# Shaping a minibinder against GNAT10

A phenylalanine, set in a run of other phenylalanines along one helix, marks this site on the target, the chloroplastic GCN5-related N-acetyltransferase 10 (GNAT10) of Arabidopsis thaliana. All structures and binding effects described here were computed by a predictive model, not measured at the bench.

Target sequence: CASTESLTSLTQNNAAEIELKYLVSQHGWDVRRLNRDDEDEIRRVSLVQAEAFHIPLALFDDFFFMFFQAEVLSALLYKLKNSPPDRYACLVAEQTSETETLSSSSVVGVVDVTAQTESSVLRYFPGVEEYLYVSGLAVSKSQRRKKMASTLLKACDVLCYLWGFKLLALRAYEDDAAARNLYSNAGYSVVETDPLWTSTWIGRKRRVLMSKRFS

Starting binder, 86 residues: DPEARELAWEALELMSEGEFEEALEILDEAIKINPENAKAYLRKGLVLALMGRHDEAVRAFERALELDPTDPLAKLALEIAKEALE

Here is the predicted structure of the unmutated complex.
């Protein structure tokens, strides 16, 4: 009988299919890794990333935005080409399709996950040699943004587990209560706030280091 | 110069994450290593313009154009930054 070989083949196909399509599907959102072979998707992701960094200037020029988006695209391409696949991922969110035959062509949320060893984080976690850093969380203004963002963060948890890490870390601006509440609801806890003199003395906005541990 | 190239990519990554002040620090370090790197000045000008520091952006774009006088991106960036300065 061929039951063992058939089971092995089916298991491999299912794992590959899951790995290629979706890490998390919930609340009407599907999250997967960016398809690095899809140039149109890469460009759409760079646009979502660039739009998320709301330069608080009402006078932001279309030219400088396009210039900035081109630089964001260059950074994304660099990371995709030069990072090992188990040390960097760009995660993308799209609306859940009612049929599996419909290709989802519209990316509306993104987040980056990068393996890091920065002492500015590790000094708070004795015995931890590296962690996954969550950055660039960006969601389109058009829809259900809180549920999309929480689904993206859940996918970061899944990657943390799959890659064998025990610590997720991120930074949020101290004055961004919505972001801090989002991360707190996702299980992140405050570790450290930038010193008060950072904003007073050198003019930088204060950030809060937040982390999520896994056992 | 491998060190200057690594700094340029570090600056680009910081820019893409909206960490503009840190990106400026890295771009200045890259310029210190290679003062004839037109691209580093162009990126510095962009970051300064995005931060609203238009007089500094003009100076960076002027330097980029001195190093590469035929760069149409530097020419247009300089023109727009000068208009924002008035």
């Amino acid at each position: 009988c061929a039951s063992t070989e058939s089971l092995t083949s089916l298991t491999q196909n299912n794992a590959a299919e899951i790995e290629l399509k979706y890490l998390v599907s919930q609340h009407g959102w599907d999250v997967r890794r960016l398809n690095r072979d899809d140039e149109d998707e890469i460009r759409r992701v760079s646009l979502v990333q660039a739009e998320a960094f709301h330069i608080p200037l009402a006078l932001f020029d279309d030219f400088f935005f396009m210039f900035f988006q081109a630089e964001v695209l260059s950074a994304l391409l660099y990371k995709l080409k030069n990072s090992p696949p188990d040390r960097y991922a760009c995660l993308v969110a799209e609306q859940t399709s009612e049929t599996e035959t419909l290709s989802s062509s519209s990316v509306v949320g993104v987040v980056d996950v990068t393996a890091q060893t920065e002492s500015s984080v590790l000094r708070y976690f004795p015995g931890v040699e590296e962690y996954l850093y969550v950055s660039g969380l960006a969601v389109s203004k058009s829809q259900r943004r809180k549920k999309m963002a929480s689904t993206l963060l859940k996918a970061c948890d899944v990657l943390c587990y799959l890659w064998g890490f025990k610590l997720l870390a991120l930074r949020a601006y101290e004055d961004d209560a919505a972001a801090r509440n989002l991360y707190s609801n996702a299980g992140y806890s405050v570790v450290e706030t930038d010193p008060l003199w950072t904003s007073t003395w050198i003019g930088r906005k204060r950030r809060v280091l937040m982390s999520k541990r896994f056992s | 110069d491998p060190e200057a190239r690594e700094l340029a990519w570090e600056a680009l990554e910081l820019m893409s994450e909206g960490e503009f002040e840190e990106a400026l620090e890295i771009l200045d370090e890259a310029i210190k290593i290679n003062p004839e790197n037109a691209k580093a000045y162009l990126r510095k000008g962009l970051v300064l313009a995005l931060m609203g520091r238009h007089d500094e952006a003009v100076r960076a774009f002027e330097r980029a154009l001195e190093l590469d006088p035929t760069d149409p991106l530097a020419k247009l960036a300089l023109e727009i930054a000068k208009e924002a300065l008035e």

That phenylalanine was target F64. With its neighbours F63, F67 and F68, it lay mainly against binder helices 3 and 5. Binder helix 1 followed the target from E71 to Y78, while glutamates in and near binder helix 2 paired with target R204 and R207. Each mutant was built from, and compared with, the best design so far, called the template.

## 1. L12→T

Binder L12, in helix 1, rested against target E71, S74 and A75. The threonine mutant probably ranked worse, and the template was retained. T12 only grazed target E71 and A75, suggesting that the shorter, more polar side chain covered this helical surface less fully.

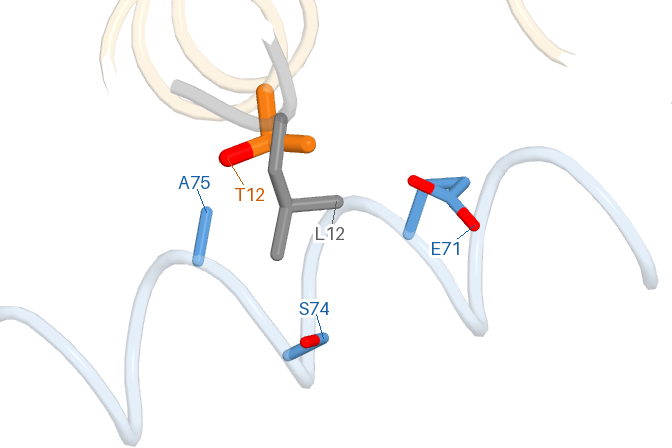
Binder L12→T beside target E71, S74 and A75, with the old side chain gray, the new one orange and target residues blue. Each close-up shows one of several predicted models, with close polar atoms joined by dashes; the text follows the consensus of the predictions, so the two can differ.

## 2. E21→W and L65→V

Binder E21, in helix 2, leaned on target R204, while L65, in helix 4, made no lasting contact. The mutant ranked better and became the template. W21 kept target R204 and also reached Y173, W201 and G203, whereas binder V65 stayed off the interface. A broad indole ring suits aromatic neighbours and the flat face of an arginine, so tryptophan was the likelier cause, although neither substitution was tested alone.

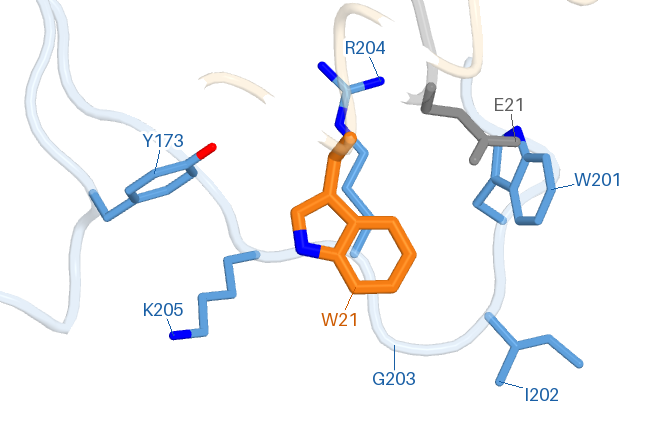
Binder E21→W among target Y173, W201, G203 and R204.

## 3. L67→V and D68→A

Neither binder L67, in helix 4, nor D68, in the following loop, touched the target consistently. The pair was predicted to be tolerated but was not carried forward. The replacements also lay clear of the target, which probably explained the indifference.

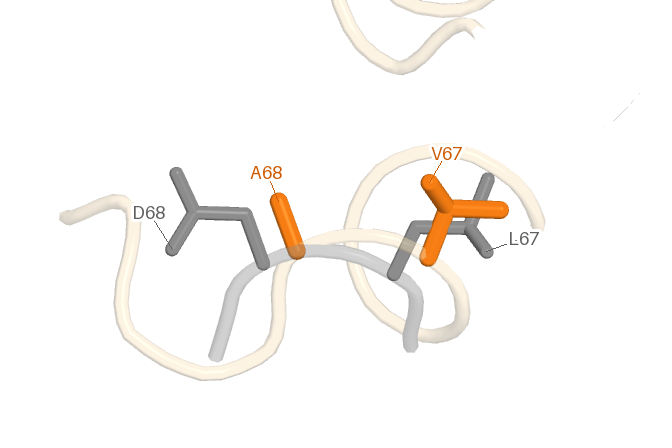
Binder L67→V and D68→A, with no target residue near enough to draw.

## 4. L12→T and I80→V

Binder L12 met target E71, S74 and A75, and binder I80, in helix 5, met target F60, F63 and F64. This mutant ranked about level with the template, which stayed in place. V80 reached the same rings, as a smaller hydrophobic residue might. T12 lost target S74 but this time sat against E71 and A75, so any cost of threonine appeared to depend on its context.

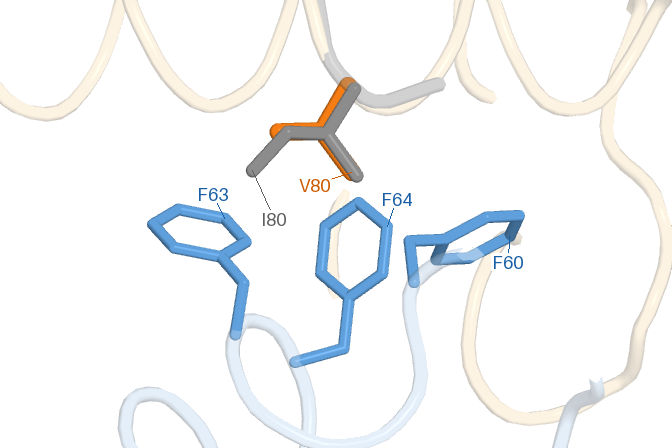
Binder I80→V beside target F60, F63 and F64.

## 5. E13→R and A49→M

In helix 1, binder E13 brushed target K79; in helix 3, binder A49 touched target F64. Affinity was expected to change little, and neither substitution was kept. R13 only skimmed target K79 and Q116, and binder M49 still met target F64. The longer side chains apparently found no substantial new partner.

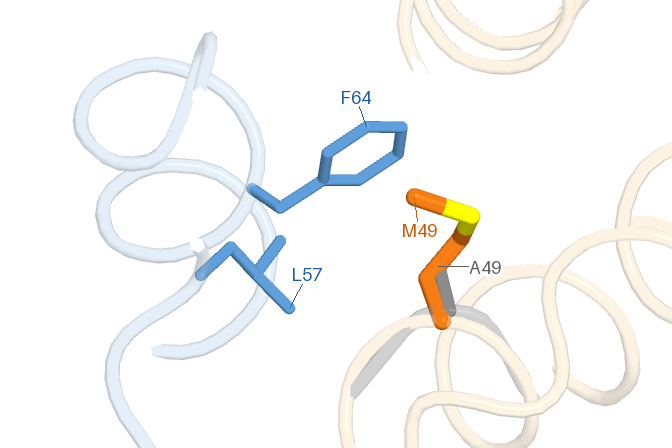
Binder A49→M near target L57 and F64.

## 6. E17→R

Binder E17, in helix 1, formed a salt bridge with target K79, hydrogen-bonded to S135 and touched G136, but also lay near the target's negative D112. The charge reversal was predicted to be tolerated, leaving the template unchanged. R17 lay against target S135 and G136, while binder E13 took over the bridge to target K79. That exchange and the relief of repulsion may have offset the lost bonds.

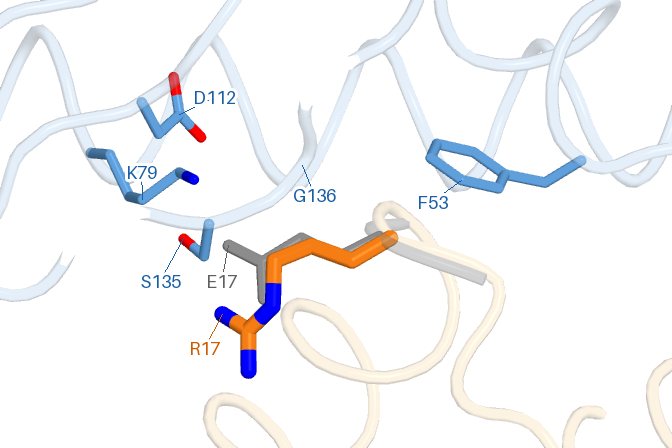
Binder E17→R among target K79, D112, S135 and G136.

## 7. L50→M and A84→L

Binder L50, in helix 3, contacted target F64 and F68, whereas binder A84, in helix 5, had no regular partner. This mutant was predicted to bind more tightly and became the template. M50 retained only target F68, but binder L84 reached target L59, F60 and F64. Elsewhere, binder F20 gained target I55, while binder L46 and F61 lost target F64. Leucine plausibly helped by covering more of the hydrophobic loop, though its contribution was not separated from methionine's.

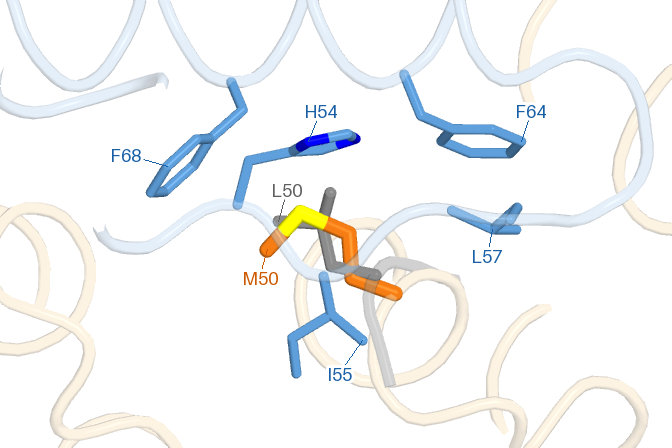
Binder L50→M near target H54, I55, L57, F64 and F68.

## 8. M15→L, D28→E and V47→I

Binder M15, in helix 1, lay against target E71, and binder D28, in helix 2, grazed target W201. Binder V47, in helix 3, had no stable partner on the target. The ranking hardly moved, so the template stood. L15 switched to target F68, while E28 and I47 made no persistent contact. These conservative substitutions seemed to trade contacts rather than add them.

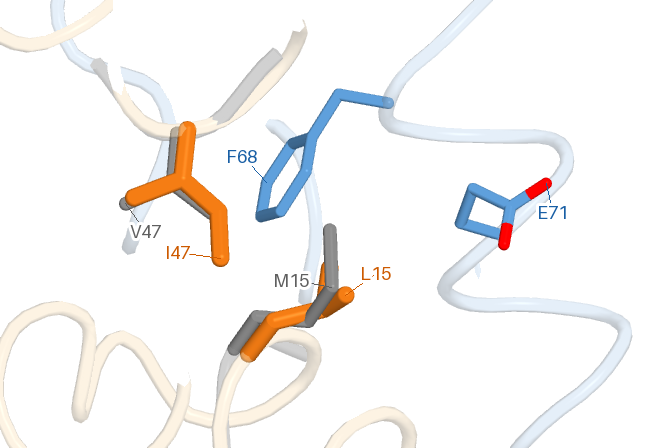
Binder M15→L and V47→I, shown with target F68 and E71.

## 9. M15→L

Here binder M15, the neighbour of target E71, was replaced alone. Predicted binding was about as tight as before, and the template was kept. L15 again met target F68 instead of E71, suggesting that leucine against the ring was worth roughly as much as methionine against the glutamate.

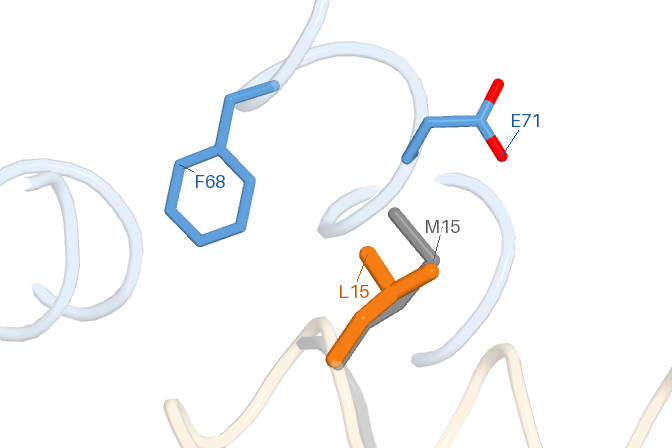
Binder M15→L beside target F68 and E71.

## 10. A49→M, D68→A, L76→Y and L85→K

Binder A49 touched target F64, and binder L76, in helix 5, touched target F63. The binder's loop residues D68 and L85 lay off the interface. The combination was predicted to be tolerated, without displacing the template. M49 and Y76 kept their predecessors' partners, and A68 and K85 found none. Binder F61 regained target F64 as binder L84 lost it, so the extra bulk may simply have redistributed the packing.

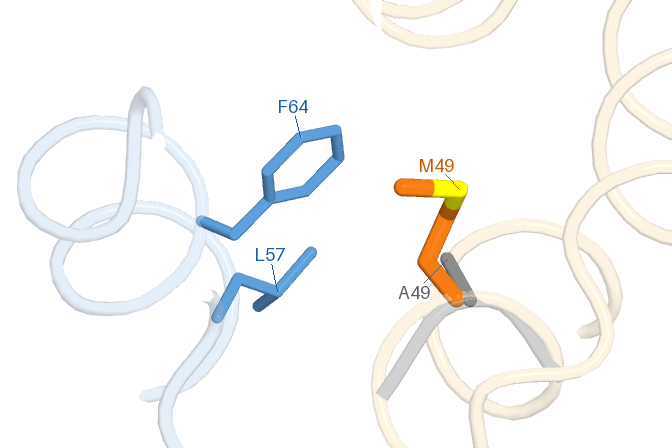
Binder A49→M with target L57 and F64.

## 11. A49→M, M51→K, H54→Y, D68→A and L76→Y

Binder A49 and L76 met target F64 and F63, respectively, and binder D68 had no partner. Binder M51, in helix 3, and H54, in helix 4, made glancing contact with target I55 and L57, respectively. No clear change in affinity was expected, and the set was dropped. M49 added target L57, while the other replacements kept the old pattern. Binder positions 51 and 54 were perhaps too peripheral for their chemistry to matter much.

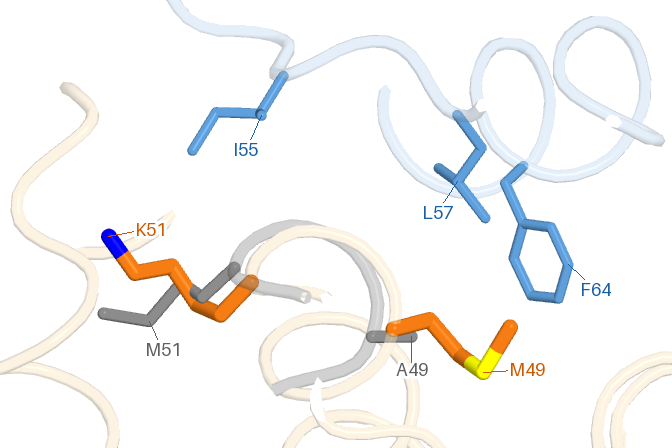
Binder A49→M and M51→K near target I55, L57 and F64.

## 12. E6→A, M15→L, V47→I, A49→M and L76→Y

Binder M15, A49 and L76 contacted target E71, F64 and F63, respectively; binder E6, in helix 1, and V47 lay off the interface. The mutant ranked slightly better, and all five substitutions entered the template. L15 now spanned target F68 and E71, M49 and Y76 kept the existing partners, and A6 and I47 remained uninvolved. Only E6→A had not already appeared in a neutral mutant, but it was never isolated. The contacts did not clearly explain the small gain.

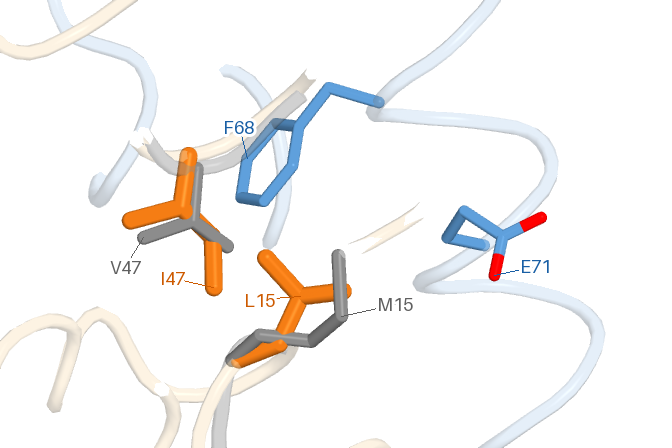
Binder M15→L and V47→I near target F68 and E71.

## 13. E22→R

Binder E22, in helix 2, formed salt bridges with target R204 and R207 and hydrogen-bonded to Y173, while lying near the target's acidic D194. Arginine was predicted to be tolerated, and the template stayed as it was. R22 held none of these contacts. Exposed salt bridges often yield little net energy because water competes for the charges, and removing repulsion from target D194 may also have compensated.

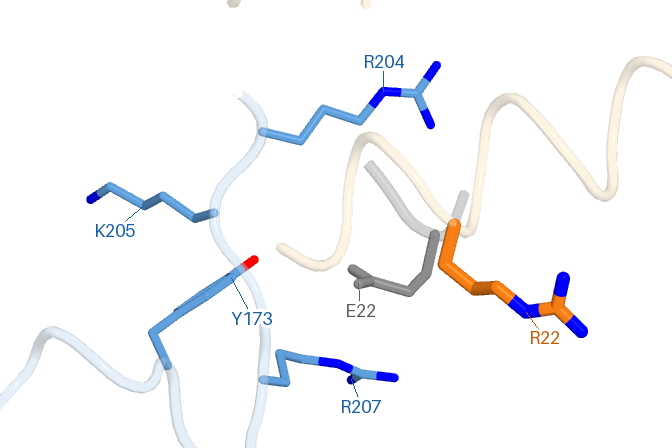
Binder E22→R with target Y173, R204, K205 and R207.

## 14. I80→N

Binder I80 sat among target F60, F63 and F64. The asparagine mutant ranked about the same and was not adopted. N80 kept target F60 and F64 but lost F63. A polar amide is usually a poor match for such rings, and the contacts left this tolerance unexplained.

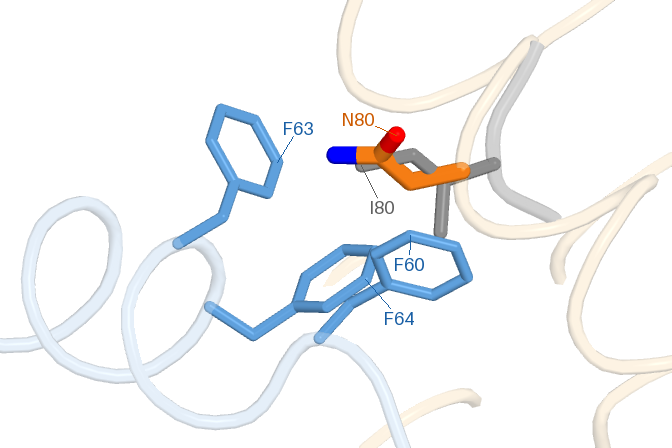
Binder I80→N beside target F60, F63 and F64.

## The resulting design

Mutant 12 was the overall best and ranked far better than the start, with a confidently predicted interface. It carried E6→A, M15→L, E21→W, V47→I, A49→M, L50→M, L65→V, L76→Y and A84→L.

Final sequence: DPEARALAWEALELLSEGEFWEALEILDEAIKINPENAKAYLRKGLILMMMGRHDEAVRAFERAVELDPTDPLAKYALEIAKELLE

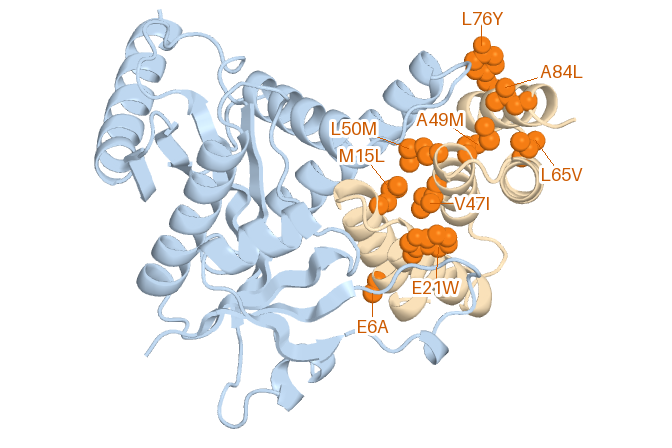
The final complex, with the target pale blue, the binder pale orange and side chains that differ from the start as orange spheres.

## What this target wants

The predictions favored broad hydrophobic coverage of the target's phenylalanine-rich stretch from L59 to F68, supplied by binder L15, F20, L42, L46, M49, M50, F61, L73, Y76, A77, I80 and L84. A second patch formed around target W201, engaging binder W21, L24 and L48. The clearest gains came with a large aromatic residue at binder position 21 and leucine at 84, each introduced alongside another substitution.

Binder E17, E19, E22, E25 and R43 met opposite charges on the target, although reversals at 17 and 22 were tolerated. Binder position 80 also accepted valine or asparagine, and extra bulk at 49 and 76 brought no consistent benefit. The substitution to avoid, tentatively, was threonine for binder L12, probably damaging alone but tolerated in a later combination. Overall, the predictions favored extending nonpolar contact onto the target's loops over rearranging charges.